# Minibinder design against a Capnocytophaga inhibitor I9 domain-containing protein

The target is an inhibitor I9 domain-containing protein from Capnocytophaga.

Target sequence: MNKFFLISIGLMLFSCKTLQKKVEQRDTDTLILLYEAATPTASLKKEFAKYGAEILYEYKNINGFAIRIPKEKSLEQAKTHFSKVKGVLSVEKDEKVEINQ

Starting binder: NPPSPIYNYALRLIARLEREKGLTEEQALQLVEGLAQRFAEEAKKSGATREEIREAKEVLRETMEKIVMQKFGSEEAVERVREIVREELKGL

Predicted starting complex, target first:
Amino acid sequence: MNKFFLISIGLMLFSCKTLQKKVEQRDTDTLILLYEAATPTASLKKEFAKYGAEILYEYKNINGFAIRIPKEKSLEQAKTHFSKVKGVLSVEKDEKVEINQ
Amino acid sequence: NPPSPIYNYALRLIARLEREKGLTEEQALQLVEGLAQRFAEEAKKSGATREEIREAKEVLRETMEKIVMQKFGSEEAVERVREIVREELKGL
């Protein structure tokens, strides 16, 4: 079990430093998208590019992608948008799983 | 029907295993164990039905075995994955 670490302690470096500690497990800008096996992934990649979403990883064993949504766009709107794309089975936030040790 | 929440959680745990690079076989087996423990914890608090849990357990086991075989080409490692998942999830 455990690991550690979160280090959000840098909050007080402040003033001109908005060093919000970038927690490596920040899931608020990432969606996990699962698609039907028959879906051409090239079409999904075009949809990601049109939206400005960055492919972080392609999960070939579960027919999925991790995509990062630009900070200026709503994560909830992106989730709704991609849920309507043909071949997409589900879209969920990539919330942290605490295994990092 | 959309996949159950516990099924989607299993897929997120599998994704964690699949995206890791540079692990030794032993490190990967330690990760499998930790992920299986997280699945067990989530399943116990989830309110999921026994059938939903059974489906999620199956995809977790089957896909982690597949990933470990792909990463290491070792039937022994796959057998160890099977044993780890069985032991960690035996109370579900």

Every structure here, and every gain, loss or lack of change in binding, is computed rather than measured.

## Step 1: Q37F and Q70L

Binder Gln70, on helix 3, hydrogen-bonds to target Asn61, while Gln37, on helix 2, has no lasting contact. The swaps are predicted to diminish binding, so the starting design remains the incumbent. The variant cannot be placed reliably. Leucine's inability to form that hydrogen bond may contribute.

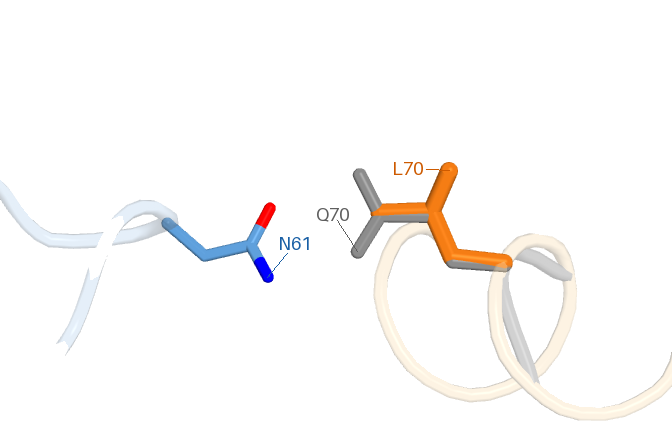
Q70L near target Asn61, overlaid on the earlier pose, with the old side chain gray, the new one orange and the target blue. Dashes in these pictures mark polar contacts in a single prediction; only those that persist from model to model count as bonds in the text.

## Step 2: R12T, E18K and E41V

On binder helix 1, Arg12 hydrogen-bonds to the backbone of target Glu95, and Glu18 to that of target Lys60 and Asn61. Binder Glu41 has no steady partner. Predicted binding diminishes, and no dependable pose emerges. Lysine cannot accept hydrogen bonds from backbone amides as glutamate can, though its effect is not isolated.

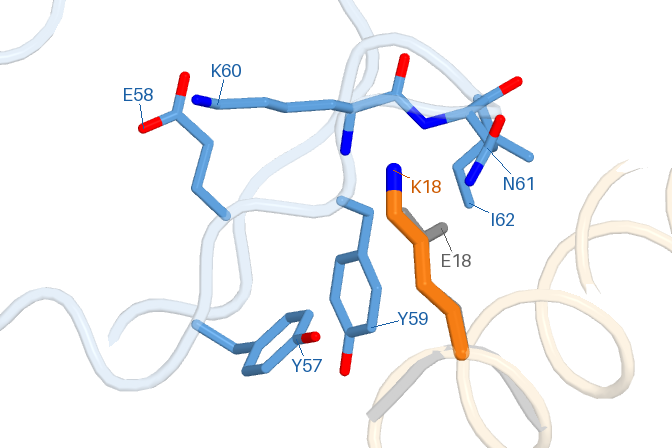
E18K overlaid on the earlier pose, beside target Tyr57 through Ile62.

## Step 3: E18W and Q37R

Binder Glu18, which also rests against target Tyr59, becomes tryptophan, and the noncontacting Gln37 becomes arginine. This pair is predicted to diminish binding sharply. The pose is uncertain, but a bulky indole seems poorly suited to a loop that offers backbone hydrogen bonds.

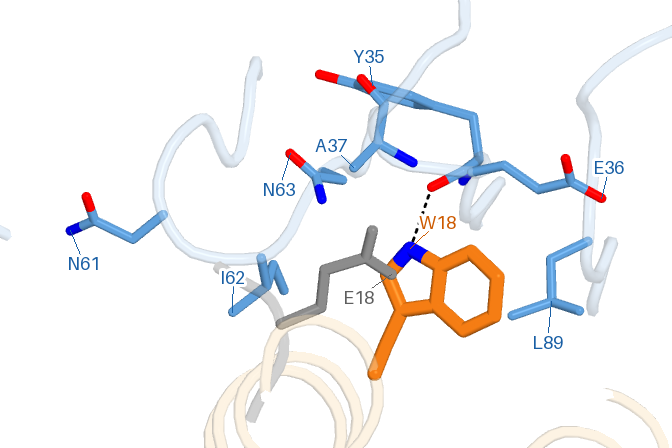
E18W with target Tyr35 through Ala37, Asn61 through Asn63, and Leu89.

## Step 4: A15L, L31F and R38L

Binder Ala15 lies against target Tyr59. From helix 2, Leu31 touches target Ile99, and Arg38 touches target Glu98 and Ile99. Together the swaps diminish predicted binding and leave the placement unresolved. Crowding at position 15 is plausible, but any of the three could be responsible.

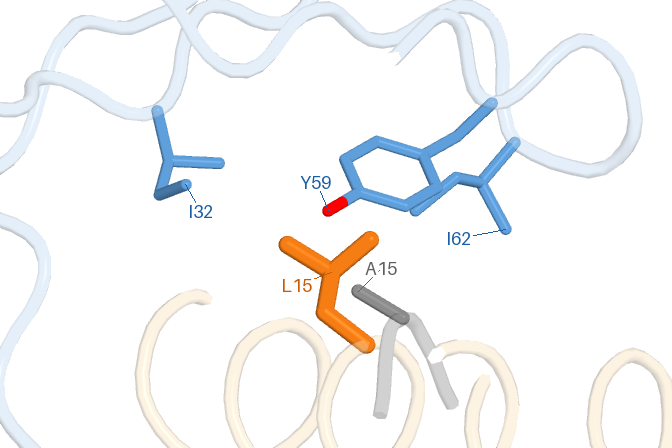
A15L with target Ile32, Tyr59 and Ile62.

## Step 5: Q27E, R38K and E41R

Of these helix 2 residues, only Arg38 steadily meets the target, at Glu98 and Ile99. Binding is predicted to stay about level, and the incumbent stands. Lys38 lies along target Val97 and Glu98 and hydrogen-bonds to the latter's backbone, while the other two remain unengaged. The exchange of contacts may be roughly even.

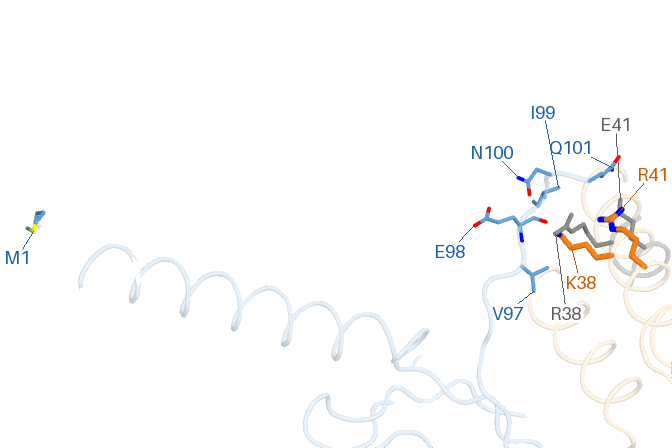
R38K and E41R with target Met1 and Val97 through Gln101.

## Step 6: R12F and L13M

Binder Arg12 bonds to the backbone of target Glu95, and its neighbour Leu13 touches target Val97. The swaps are predicted to boost binding greatly, and both pass into a new incumbent.

The pose shifts. Phe12 settles on target strand residues Ile32, Leu34, Ser90, Val91 and Glu92, while Met13 has no steady contact. Binder Asn8 now reaches target Leu34, Ala15 reaches target Ile32, and Arg16 bonds to the backbone of target Lys93, although Arg19 loses its hydrogen bond to target Tyr59. Covering a partly hydrophobic surface with a flat ring probably helps, but neither swap is tested alone.

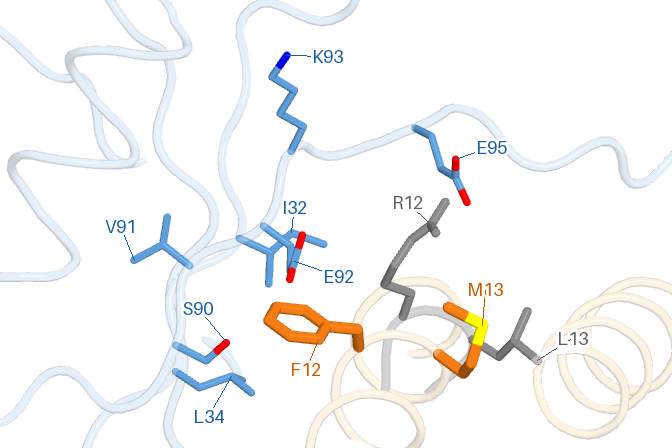
R12F and L13M with target Ile32, Leu34, Ser90 through Lys93, and Glu95.

## Step 7: I14L and E18Q

Binder Ile14 touches target Ile62, and Glu18 still holds the backbone of target Lys60 and Asn61. Predicted binding diminishes steeply, with no trustworthy pose. Losing the carboxylate may loosen the hold on the loop, and leucine's different branching could also matter.

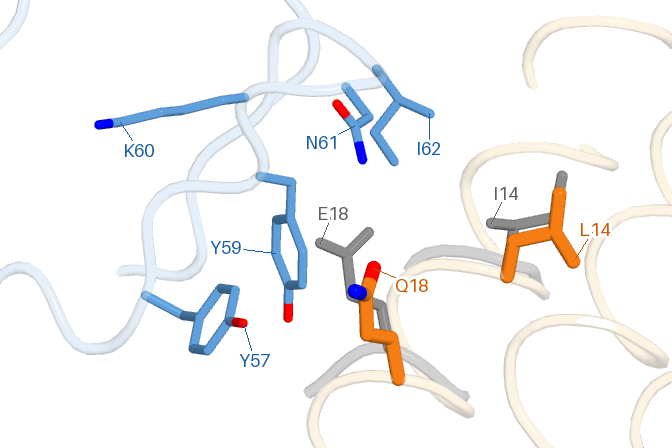
E18Q and I14L with target Tyr57 and Tyr59 through Ile62.

## Step 8: A15E, E18Q and K66A

Binder Ala15 sits against target Ile32 and Tyr59, Glu18 bonds to the adjacent loop, and Lys66 grazes target Asn61. The trio is predicted to diminish binding greatly. No clear pose results. Besides neutralizing position 18 again, the swaps may force a charge into a tight, nonpolar space at position 15.

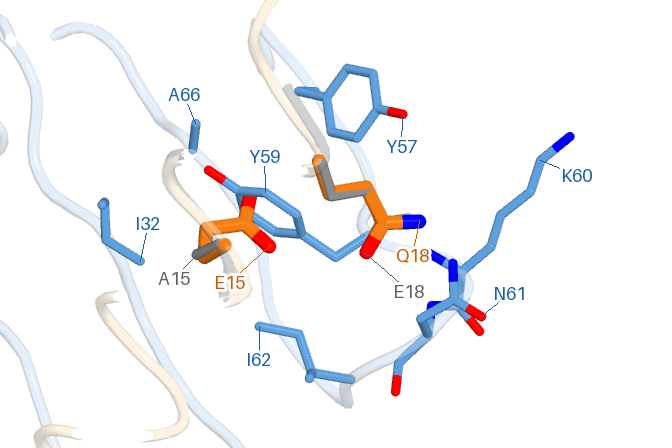
E18Q and A15E overlaid on the earlier pose, with target residues including Ile32, Tyr59, Lys60 and Asn61.

## Step 9: L23F, Q30E and R38L

Binder Leu23, in a loop, brushes target Ile99, and Gln30 skims target Ile99 through Gln101. Binder Arg38 now forms a salt bridge with target Glu95. Modelled binding is much diminished. Phe23 leans on target Ile99 and Glu30 just reaches it, but binder Leu31 loses it. The salt bridge disappears, as does Glu18's bond to target Lys60. The new ring may compete with Leu31.

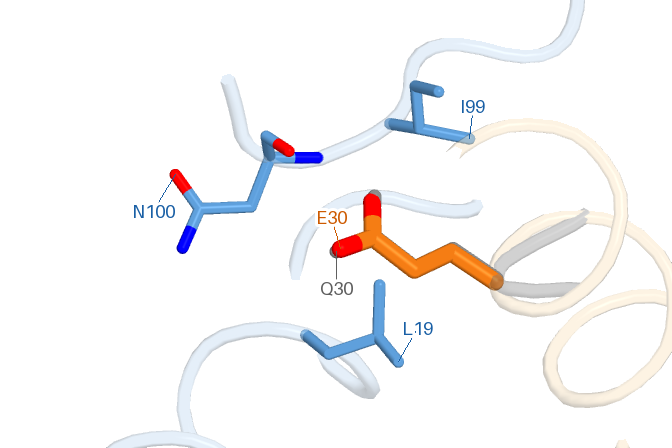
Q30E with target Leu19, Ile99 and Asn100, the old binder overlaid on the new pose.

## Step 10: Q70N

Binder Gln70 hydrogen-bonds to target Asn61. Shortening it by one methylene is predicted to diminish binding. Asn70 makes no lasting contact, and binder Glu18 loses its bond to target Lys60 and its packing on Asn61, though Ala15 gains a backbone bond to target Tyr59. The amide apparently needs glutamine's reach.

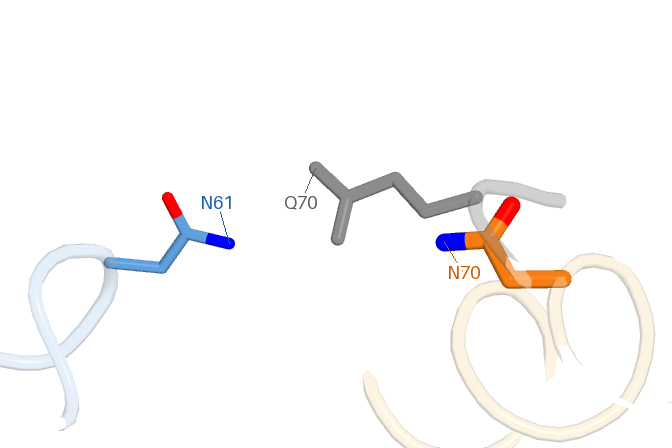
Q70N with target Asn61.

## Step 11: P3M, F12M and T63H

Binder Pro3 rests on target Leu89, Phe12 covers the strands, and Thr63 lightly touches target Asn61 and Ile62. These swaps strongly diminish expected binding. The variant has no reliable pose. Loss of the aromatic ring is a likely contributor, inseparable here from the other changes.

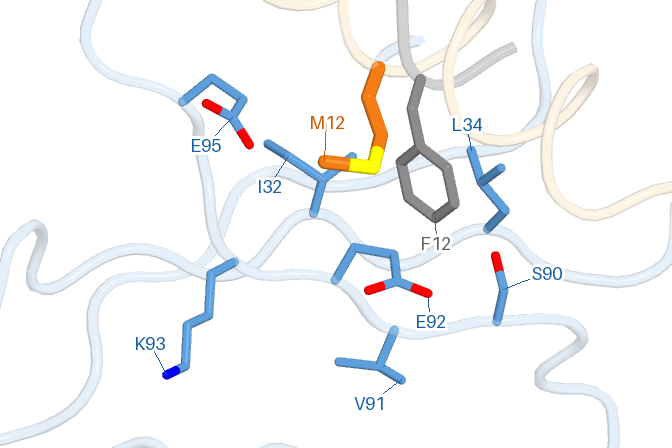
F12M with target Ile32, Leu34, Ser90 through Lys93, and Glu95.

## Step 12: N8F

Binder Asn8, on helix 1, lies against target Leu34. Phenylalanine here is predicted to diminish binding. The ring meets target Leu89 and Ser90 instead, and binder Pro3 loses Leu89, while Arg16 gains a bond to the backbone of target Glu95. The extra bulk seems to displace existing packing.

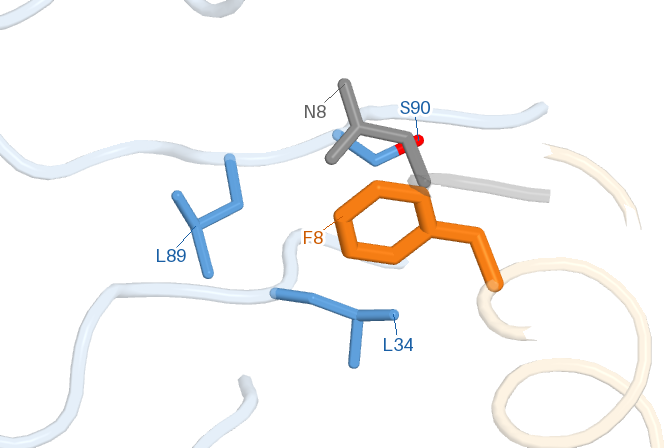
N8F with target Leu34, Leu89 and Ser90.

## Step 13: R19E

Binder Arg19 lies across target Tyr57, Tyr59 and Ala66 and forms a salt bridge with target Asp94. Reversing its charge diminishes predicted binding severely. Glu19 keeps both tyrosines, hydrogen-bonds to Tyr59 and pairs with target Arg26 instead. Binder Phe12 loses target Ser90 and Val91, and Ala15 loses target Ile32, suggesting that the original bridge helps seat helix 1.

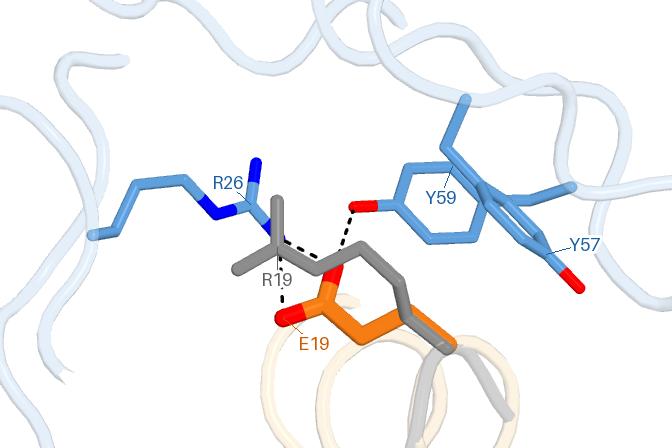
R19E with target Arg26, Tyr57 and Tyr59, the old binder overlaid on the new pose.

## Step 14: R38K

Binder Arg38 pairs with target Glu95. Lysine is predicted to boost binding and joins the incumbent. It has no steady contact itself, but binder Glu18 gains a hydrogen bond to target Tyr57, and the Ala15 backbone gains one to target Tyr59. Local contacts do not explain the benefit. The contrast with step 5 may reflect the shifted pose or that step's other swaps.

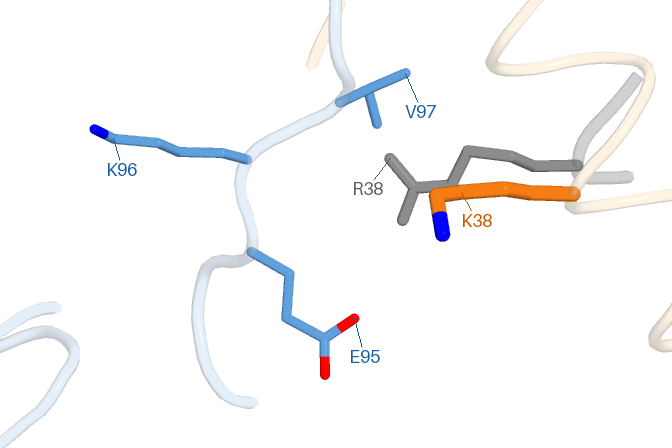
R38K with target Glu95, Lys96 and Val97.

## Step 15: E18P

Binder Glu18 now hydrogen-bonds to target Tyr57, Lys60 and Asn61. With proline, computed binding is greatly diminished. Pro18 touches only target Tyr57 and Tyr59, and binder Ile67 and Gln70 lose target Asn61, although Leu11 gains target Ile62. The missing hydrogen bonds probably release the loop, and proline may also distort the helix.

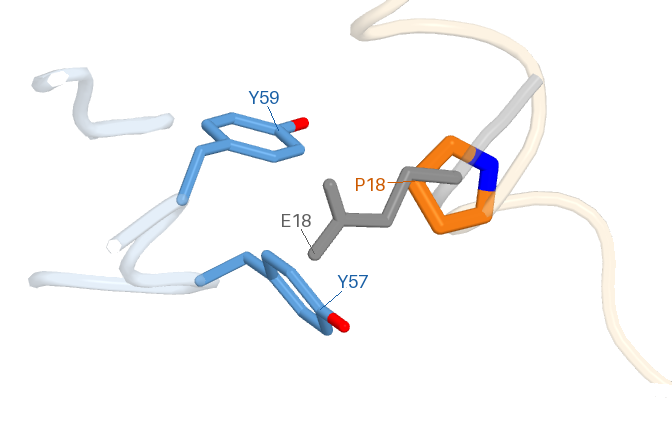
E18P with target Tyr57 and Tyr59, the old binder overlaid on the new pose.

## Step 16: G34V, R50E and E62K

Binder Gly34, on helix 2, and Arg50 and Glu62, on helix 3, all lack steady target contacts. The swaps are predicted to boost binding, and all three carry forward. Only Val34 engages the target, at Val97. This added hydrophobic contact is a plausible cause, though the charge reversals may contribute.

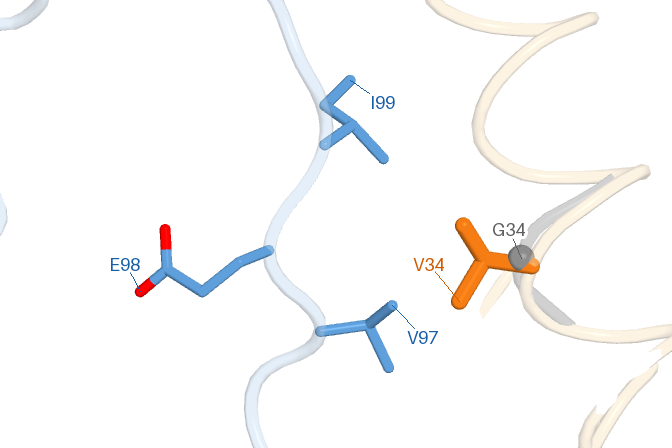
G34V with target Val97, Glu98 and Ile99.

## Step 17: P3V and F12R

Binder Pro3 touches target Leu89, and Phe12 spans the strands around target Ile32 and Leu34. The pair is predicted to diminish binding sharply, so the incumbent stays. Val3 only grazes target Leu89, Arg12 retains just target Glu92, and binder Ala15 and Arg16 lose target Ile32. A charged side chain likely cannot replace the ring on this surface.

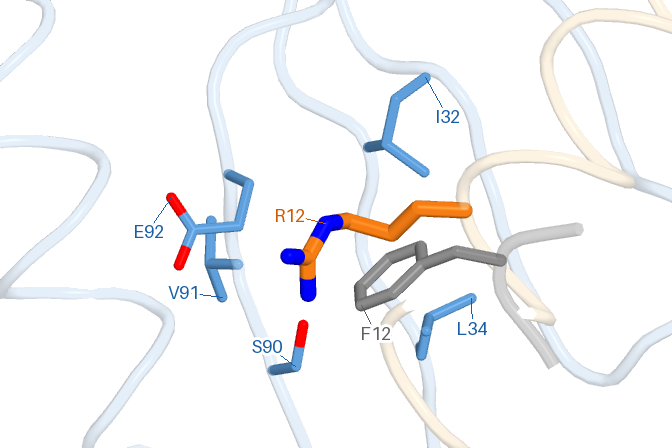
F12R with target Ile32, Leu34 and Ser90 through Glu92.

## What the predictions favor

The best design, from step 16, carries R12F, L13M, G34V, R38K, R50E and E62K. Its interface is modelled with confidence, and it is predicted to bind far better than the start.

Final binder: NPPSPIYNYALFMIARLEREKGLTEEQALQLVEVLAQKFAEEAKKSGATEEEIREAKEVLRKTMEKIVMQKFGSEEAVERVREIVREELKGL

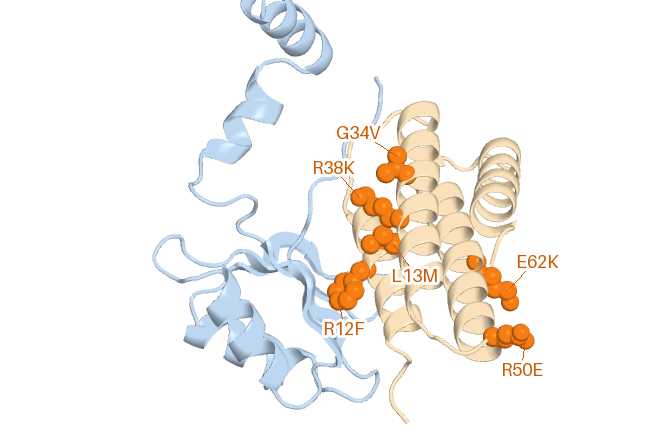
The final complex, with the target pale blue, the binder pale orange and side chains that differ from the start as orange spheres.

The predictions favor an interface carried by binder helix 1. It needs aromatic Phe12 over target Ile32 and Leu34, the Glu18 carboxylate against the backbone of target Lys60 and Asn61, and positive Arg19 beside target Asp94. Small side chains appear to suit binder positions 8 and 15, though 15 changes only alongside other swaps.

In support, binder Gln70 supplies an amide long enough to reach target Asn61. Helix 2 offers nonpolar Leu31, Val34 and Leu35 to the target's Val97 and Ile99 stretch, and lysine is preferred to arginine at binder position 38 in the shifted pose.

The predictions disfavor removing the ring at binder position 12, replacing Glu18, reversing the charge at 19, shortening Gln70, or adding bulk that displaces a neighbour's packing.